# Mutating a helical minibinder against an Actinomadura head-tail adaptor protein

The starting design is a 94-residue helical minibinder that lies across a helix, a strand and nearby loops of a head-tail adaptor protein from Actinomadura. All structures and binding effects described here are computed, and none has been measured in a laboratory.

Target sequence: MGNPVGAVMGLLAATLGPDSLTVIQPGPTDAHGDPAGPDARALVAGCQVQPAGSTENNDSGDTVTTRMRVYAPAYAPVTATSRIEWNTLPWDVEGEPQVWPGPTGAPHHMEFVIVRTTG

Starting binder: SKAKERVIKKIEKLLRKYFPGISEEIIEEIIENLKNFLKMGKFDLENLSDDQVIELALSLVRQIKALFEQQGINAAEKFVSIFEELKEFLKKLR

The two are predicted to dock like this:
């Protein structure tokens, strides 16, 4: 017979990967454009982050844009305007996050690209 | 919304029930994180399907677990109990 406690322990451990991200929504600004409150921050566990390529911008020859593809739980609170902290670095979301269905048609995971420019 | 506030209150109760010696600093950090998670999310707690109830409960518990692990606290069996109670609570909100 199956152990119900063991089955739930398995579900809790069955993540997309070992990575955690912090999703950041910037706090409000005052009439002068200065910060008027703290950023809202939420940890999202159970993600997988993979390289998605780099491009070099040749206008000045000095900038590199690094892209990472993120697989996250289907209900991760990520939007096109979110900022992401991962690997102790700040990243921007590129494009719209996509929610993908699983075999049953129910939401299974979210996929999006994060980008960081250095130069 | 009122439903998100009720979920947060329930989670706080569960944390105090299963971790009775938990410091207020740890509770406050977990609750603030989960408030932000629920506020940022675009879901309707009163219209969740059965699958969505399970996935949301797993997501919430996995975040609690990750925040405890950042504090060096490991308590796998208590998270199973919290998951079950939270799952049943989310069903009642529908």
């Amino acid at each position: 017979m199956g152990n119900p406690v063991g089955a739930v322990m398995g579900l809790l451990a069955a993540t997309l990967g070992p990575d955690s991200l912090t999703v950041i929504q910037p706090g409000p600004t005052d009439a002068h454009g200065d910060p008027a409150g703290p950023d809202a921050r939420a940890l999202v566990a159970g993600c997988q982050v993979q390289p998605a390529g780099s491009t070099e911008n040749n206008d000045s020859g000095d900038t590199v844009t690094t892209r990472m593809r993120v697989y996250a739980p289907a209900y991760a609170p990520v939007t096109a305007t979110s900022r992401i902290e991962w690997n102790t670095l700040p990243w921007d979301v590129e494009g719209e996050p996509q929610v993908w269905p699983g075999p049953t048609g129910a939401p299974h995971h979210m996929e999006f690209v994060i980008v960081r420019t250095t130069g | 919304s009122k439903a998100k506030e009720r979920v947060i209150k329930k989670i706080e109760k569960l944390l105090r029930k299963y971790f009775p010696g938990i410091s207020e600093e740890i509770i406050e950090e977990i609750i603030e994180n989960l408030k932000n998670f629920l506020k940022m999310g675009k879901f309707d707690l009163e219209n969740l399907s059965d699958d969505q109830v399970i996935e949301l409960a797993l997501s919430l518990v996995r975040q609690i677990k990750a925040l405890f692990e950042q504090q060096g606290i490991n308590a796998a069996e208590k998270f199973v109990s919290i998951f079950e109670e939270l799952k049943e609570f989310l069903k009642k909100l529908r």

Binder helix 2 follows the target's Ala40–Leu43 strand, where its Asn33 and Asn36 hydrogen bond to the backbone, while its Phe37 and Met40 reach target Pro77. Helix 3 runs from the target's Tyr75 loop to Leu11, Leu12 and Leu43. Helix 4 rests on the target's helical Val5, Val8 and Met9. Each step mutates the best design so far, called the parent sequence.

## 1. E55F and F79Y

Binder Glu55, on helix 3, lies against target Tyr75, and Phe79, on helix 4, grazes target Leu12. Consider E55F with F79Y, which is predicted to worsen binding greatly. The variant cannot be placed on the target with confidence, so neither mutation can be singled out. Both are dropped.

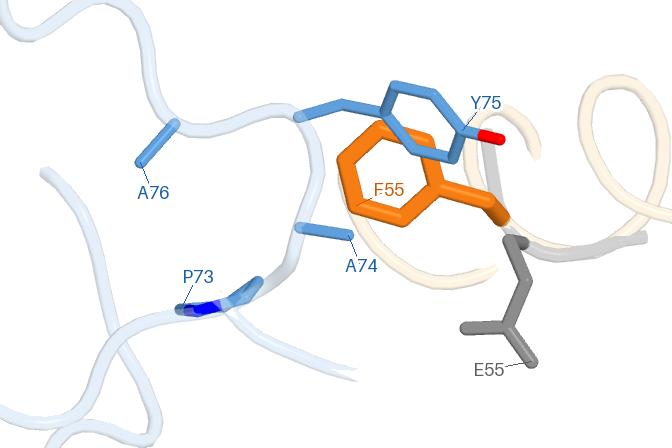
E55F near target Pro73–Ala76, with the variant laid onto the earlier pose; close-ups show the old side chain in gray, the new one in orange and target residues in blue. Here and below, any dashes link polar atoms that lie close in one sampled model; the description keeps to bonds found in a majority of the models.

## 2. E55I and F83I

Binder Glu55 contacts target Tyr75, and Phe83, on helix 4, contacts target Val8. Modelling places E55I with F83I far below the parent sequence, again without a reliable pose. Both variants so far swap Glu55 for a hydrophobic residue, which casts suspicion on that change without isolating it.

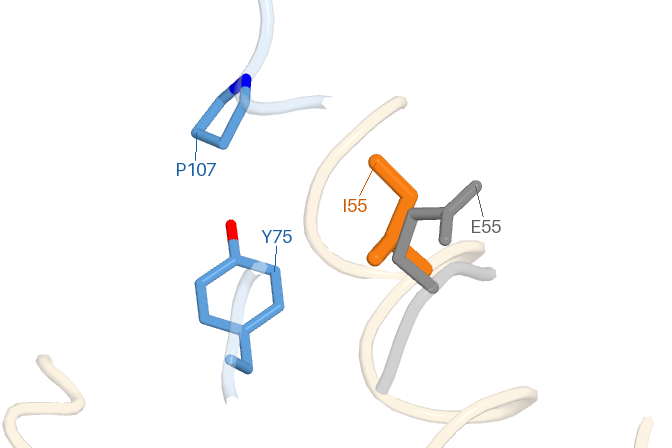
E55I with target Tyr75 and Pro107.

## 3. V80W

Binder Val80 nestles against Val5, Val8 and Met9 of the target helix. If you make V80W, predicted binding goes down. Tryptophan keeps only the Val8 contact, probably because its large, flat ring fits poorly where a compact side chain sat. Valine stays.

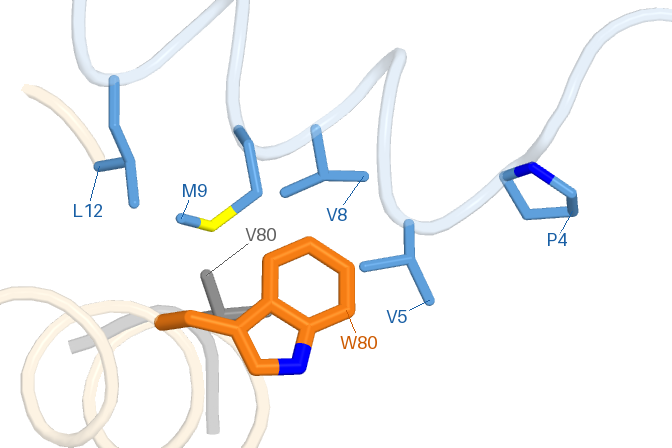
V80W with target Val5, Val8, Met9 and Leu12.

## 4. F83W

Binder Phe83 leans on target Val8. With F83W, computed affinity improves, and this becomes the parent sequence. Trp83 still touches just Val8, so its own contacts do not explain the gain. Small shifts elsewhere may contribute: binder Phe37 picks up target Val44 and Ala76, although binder Arg62 loses its hydrogen bond to target Leu12.

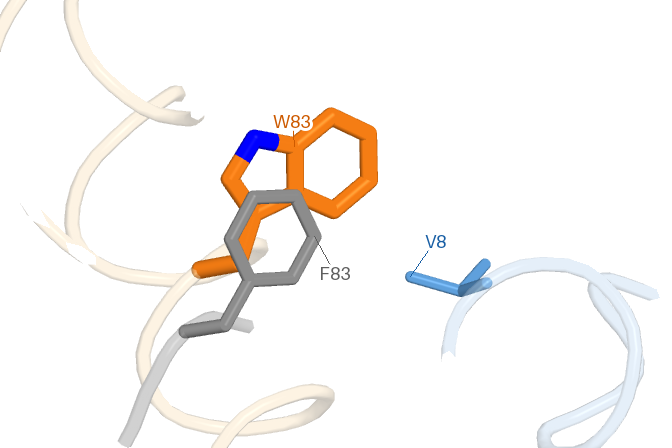
F83W with target Val8.

## 5. D51Y and E55F

On helix 3, binder Asp51 contacts target Thr104, while Glu55 now only brushes target Tyr75, Ala106 and Pro107. Under D51Y and E55F, predicted binding is worse, and neither is kept. The binder adopts a different pose, with Tyr51 against target Ala14–Leu16 and hydrogen bonded to the His108 backbone, and Phe55 against target Leu16, Tyr71 and His109. These new contacts apparently fail to make up for leaving the original arrangement.

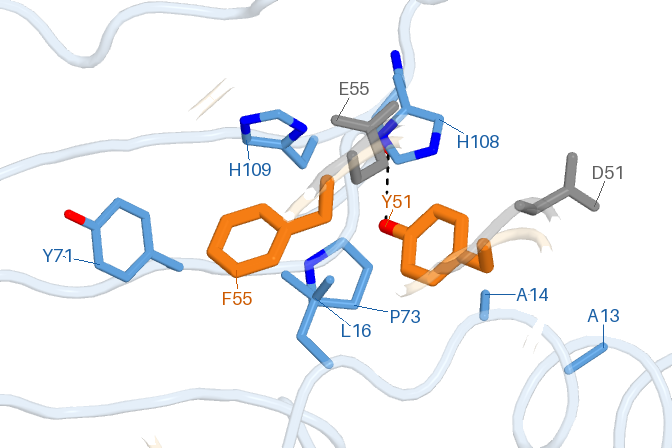
D51Y and E55F near target Ala14, Leu16, Tyr71, His108 and His109, with the old binder laid onto the new pose.

## 6. V80E

In the current parent sequence, Val80 touches target Val8 and Met9. Consider V80E, which is expected to weaken binding. Glutamate makes only glancing contact with target Met9 and Leu12, and a carboxylate is a poor partner for this greasy surface. Together with V80W, this suggests the position needs something both compact and nonpolar, and valine remains.

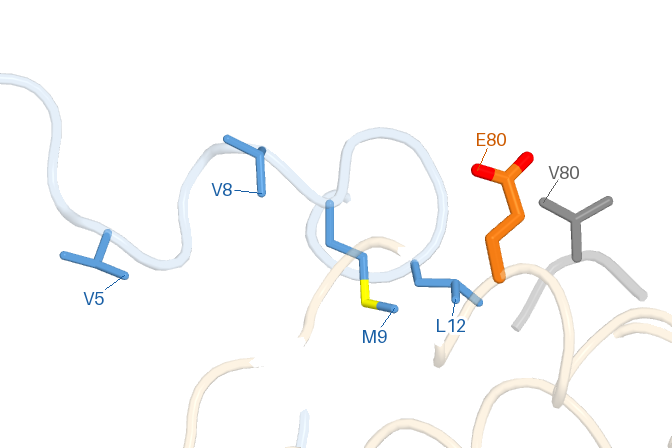
V80E with target Val5, Val8, Met9 and Leu12.

## 7. D51E and Q63N

Binder Asp51 contacts target Thr104. Gln63, further along helix 3, rests on target Val44 and hydrogen bonds to the Ala45 backbone. The prediction puts D51E with Q63N above the parent sequence, so both are carried forward. Glu51 only skims target Thr104 and Ala106, but Asn63 bonds to the backbone of both Leu43 and Ala45 and lies against Leu43. The shorter amide looks well matched to the strand, though this pair cannot apportion the credit.

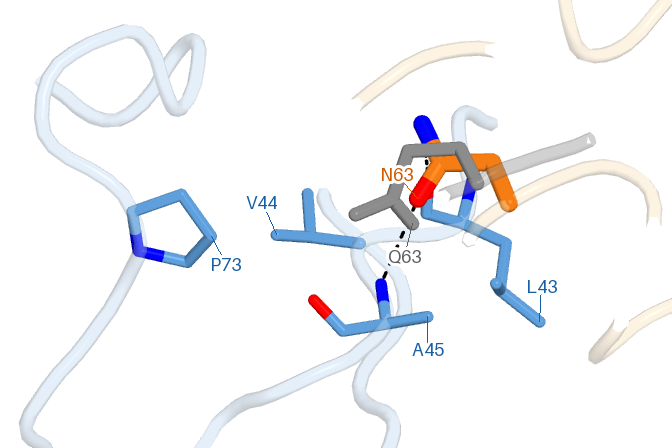
Q63N with target Leu43, Val44, Ala45 and Pro73.

## 8. F37A

Binder Phe37, on helix 2, covers target Val44 and Pro77. If you trim it with F37A, modelled binding falls. Alanine scarcely reaches target Ala42 and Pro77, and binder Asn63 no longer rests on target Leu43. The ring probably fills a hydrophobic space between strand and loop, so it is retained.

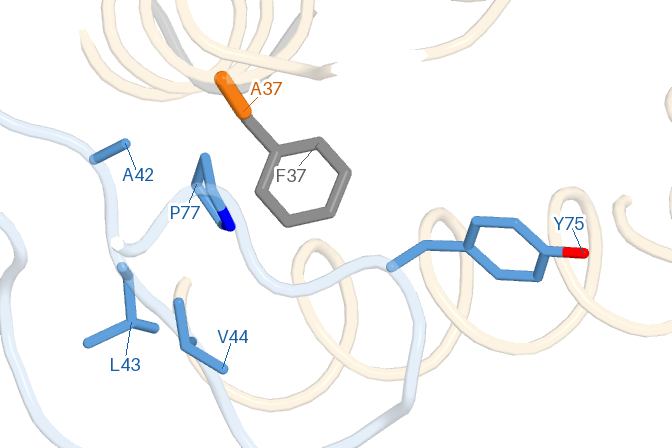
F37A with target Ala42, Val44, Tyr75 and Pro77.

## 9. S59Q and W83F

Binder Ser59, on helix 3, just brushes target Pro73, and Trp83 sits on target Val8. With S59Q and W83F, predicted affinity improves, giving a new parent sequence. Gln59 is long enough to lie against Pro73 and hydrogen bond to the target's Ala45 backbone, while the restored Phe83 keeps Val8. Glutamine is the likelier contributor, since tryptophan was earlier preferred at 83, but the two are not tested separately here.

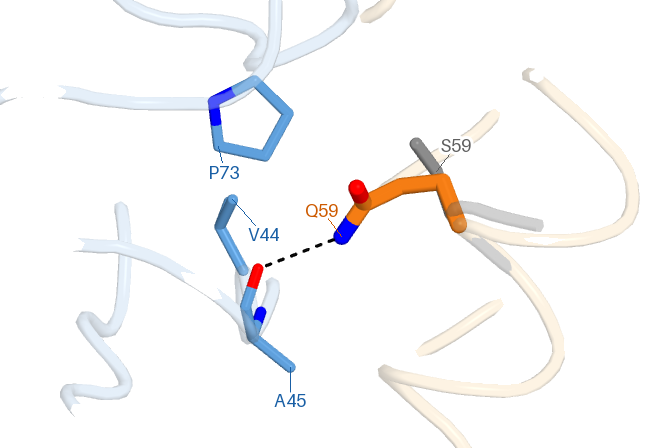
S59Q with target Val44, Ala45 and Pro73.

## 10. N63L and E77D

Binder Asn63 bonds to the backbone of target Leu43 and Ala45, whereas Glu77, on helix 4, has no lasting target contact. Under N63L and E77D, computed binding is much worse, and both are discarded. Leu63 touches Leu43 but its side chain cannot hydrogen bond, and binder Asn33 and Phe37 also lose contacts with the strand. Asp77 stays clear of the target. The lost bonds are the likely cause, though an effect of aspartate on helix 4 cannot be excluded.

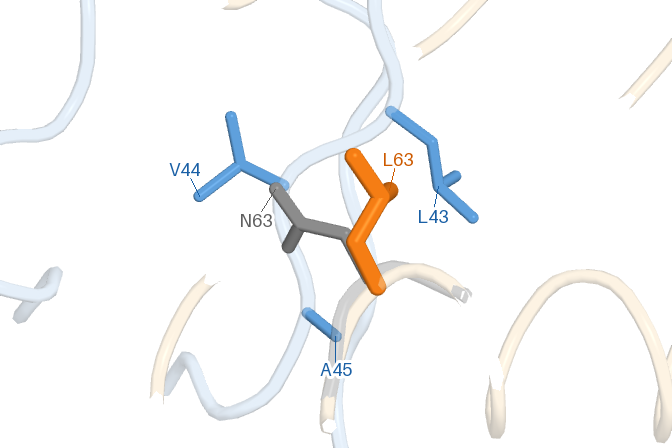
N63L with target Leu43, Val44 and Ala45.

## 11. E51T

Binder Glu51 lightly touches target Thr104 and Ala106. Consider E51T, which is predicted to leave binding about as it is, so the parent sequence stands. Thr51 makes no persistent contact. Glutamate seems to add little here, which points toward Asn63 as the source of the gain in step 7.

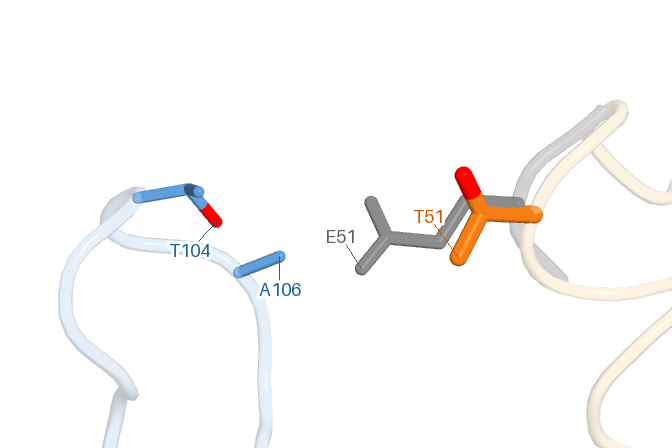
E51T with target Thr104 and Ala106.

## 12. N36K and L58M

Binder Asn36 lies along target Ala40–Ala42 and bonds to the Arg41 backbone. Leu58, on helix 3, meets target Leu11 and Leu12. Modelling ranks N36K with L58M below the parent sequence, and neither is kept. Met58 preserves both leucine contacts, whereas Lys36 loses Ala42 and the hydrogen bond, and brings positive charge near Arg41. That makes lysine the more plausible liability, though it is not isolated.

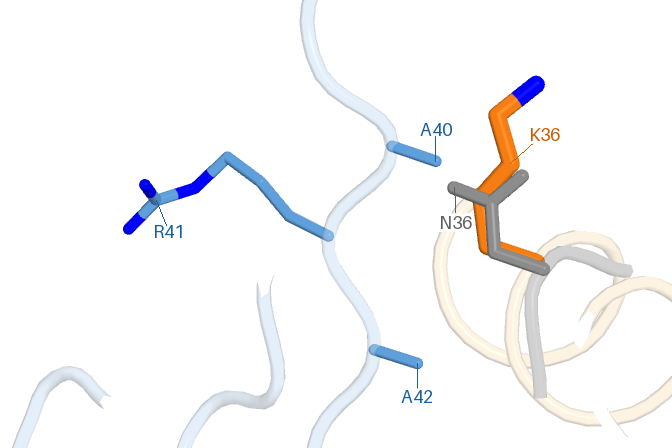
N36K with target Ala40, Arg41 and Ala42.

## 13. L58N and Q59T

Binder Leu58 rests on target Leu11 and Leu12, and Gln59 spans target Ala45 and Pro73. If you make L58N and Q59T, expected binding drops, so the parent sequence is unchanged. Asn58 gains a bond to the Leu11 backbone but gives up Leu12, and binder Arg62 loses its own bond to Leu11. Thr59 loses the Ala45 bond and hardly reaches Pro73. Either mutation could account for the decline.

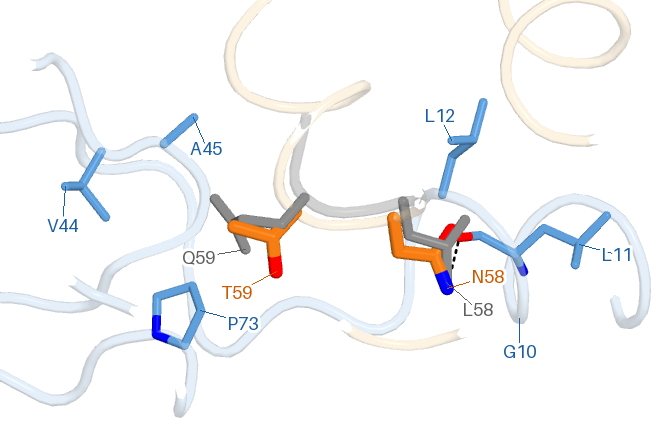
L58N and Q59T with target Leu11, Leu12, Ala45 and Pro73.

## 14. N63S

Binder Asn63 holds the target backbone at Leu43 and Ala45. With N63S, predicted affinity is roughly maintained, and asparagine stays. Ser63 keeps the Leu43 bond, while binder Gln59 moves its bond from target Ala45 to the Ala74 backbone. A short polar side chain that can still bond to the strand therefore seems sufficient.

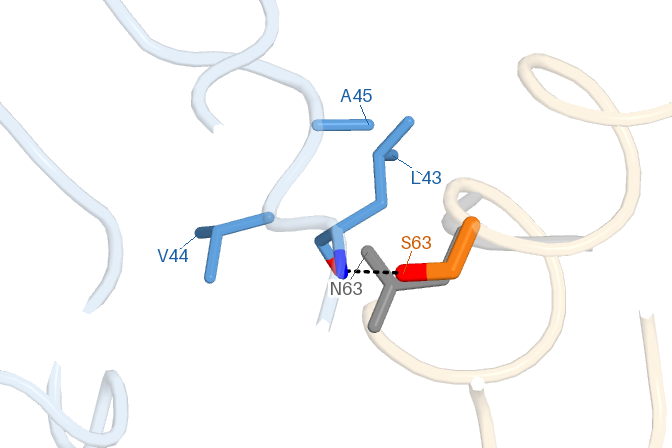
N63S with target Leu43, Val44 and Ala45.

## 15. L58D and A76V

Binder Leu58 contacts target Leu11 and Leu12, and Ala76, on helix 4, grazes target Met9. Under L58D and A76V, modelled binding is worse, and both are dropped. Asp58 only skims target Leu12, and Val76 only skims target Val8. Binder Val61 also loses Leu12, and Arg62 loses its backbone bonds to target Leu12 and Ala14. A charge beside the two leucines plausibly loosens this region, though Val76 may share the blame.

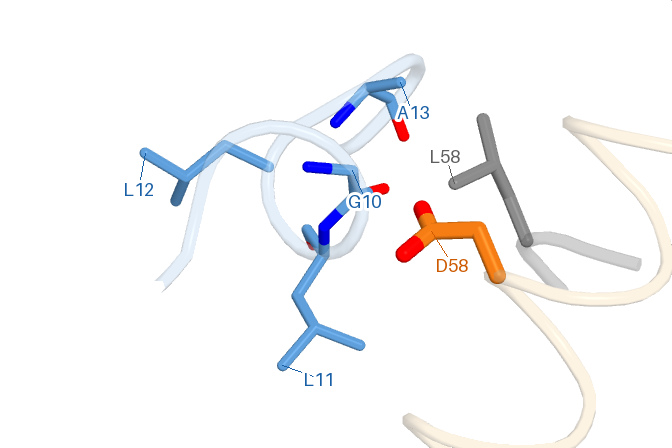
L58D with target Gly10, Leu11, Leu12 and Ala13.

## 16. N33T and E51D

Binder Asn33 lies against target Ala42 and Leu43 and bonds to the Leu43 backbone, while Glu51 brushes target Thr104 and Ala106. Consider N33T with E51D, which is expected to leave binding essentially unchanged and is not adopted. Thr33 keeps both contacts without the hydrogen bond, and Asp51 has no consistent partner. That bond appears dispensable in this setting.

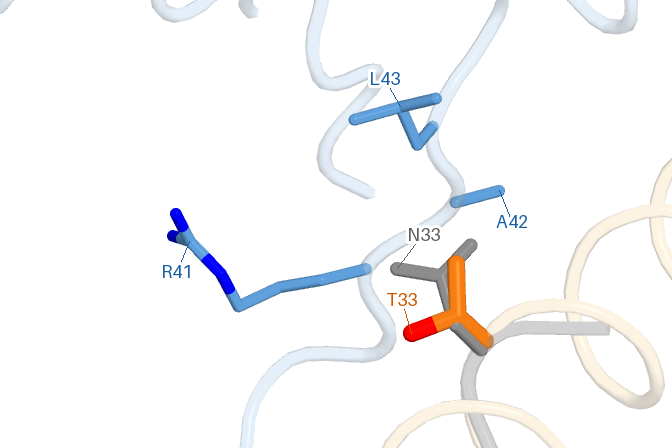
N33T with target Arg41, Ala42 and Leu43.

## What this target wants from a binder

The best design comes from step 9 and differs from the start by D51E, S59Q and Q63N. It is predicted to bind far better than the starting design, with a confidently modelled interface.

Final binder: SKAKERVIKKIEKLLRKYFPGISEEIIEEIIENLKNFLKMGKFDLENLSDEQVIELALQLVRNIKALFEQQGINAAEKFVSIFEELKEFLKKLR

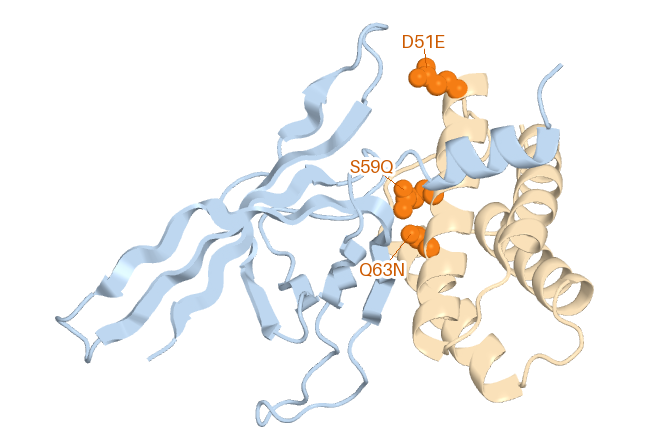
The final complex, with the target in pale blue, the binder in pale orange and side chains that differ from the start as orange spheres.

The predictions favor neutral polar side chains that hydrogen bond to the backbone of the target's Arg41–Ala45 strand: asparagine or serine at binder position 63 and, on evidence from paired mutations, glutamine at 59 and asparagine at 36. Binder Arg62 bonds to the backbone at target Leu11, Leu12 and Ala14, but was never varied.

Around these bonds, the predictions favor well-fitted hydrophobic residues. Binder Phe37 covers target Val44 and Pro77, Leu58 meets target Leu11 and Leu12, and compact Val80 and an aromatic ring at 83 sit on the target helix. Position 51 accepts threonine or either acid, and 33 appears to tolerate threonine.

The changes to avoid are bulk or charge at binder position 80 and loss of the ring at 37. Leucine at 63, lysine at 36, asparagine or aspartate at 58 and hydrophobic residues at 55 also accompany weaker predicted binding, though each was tried only alongside another mutation.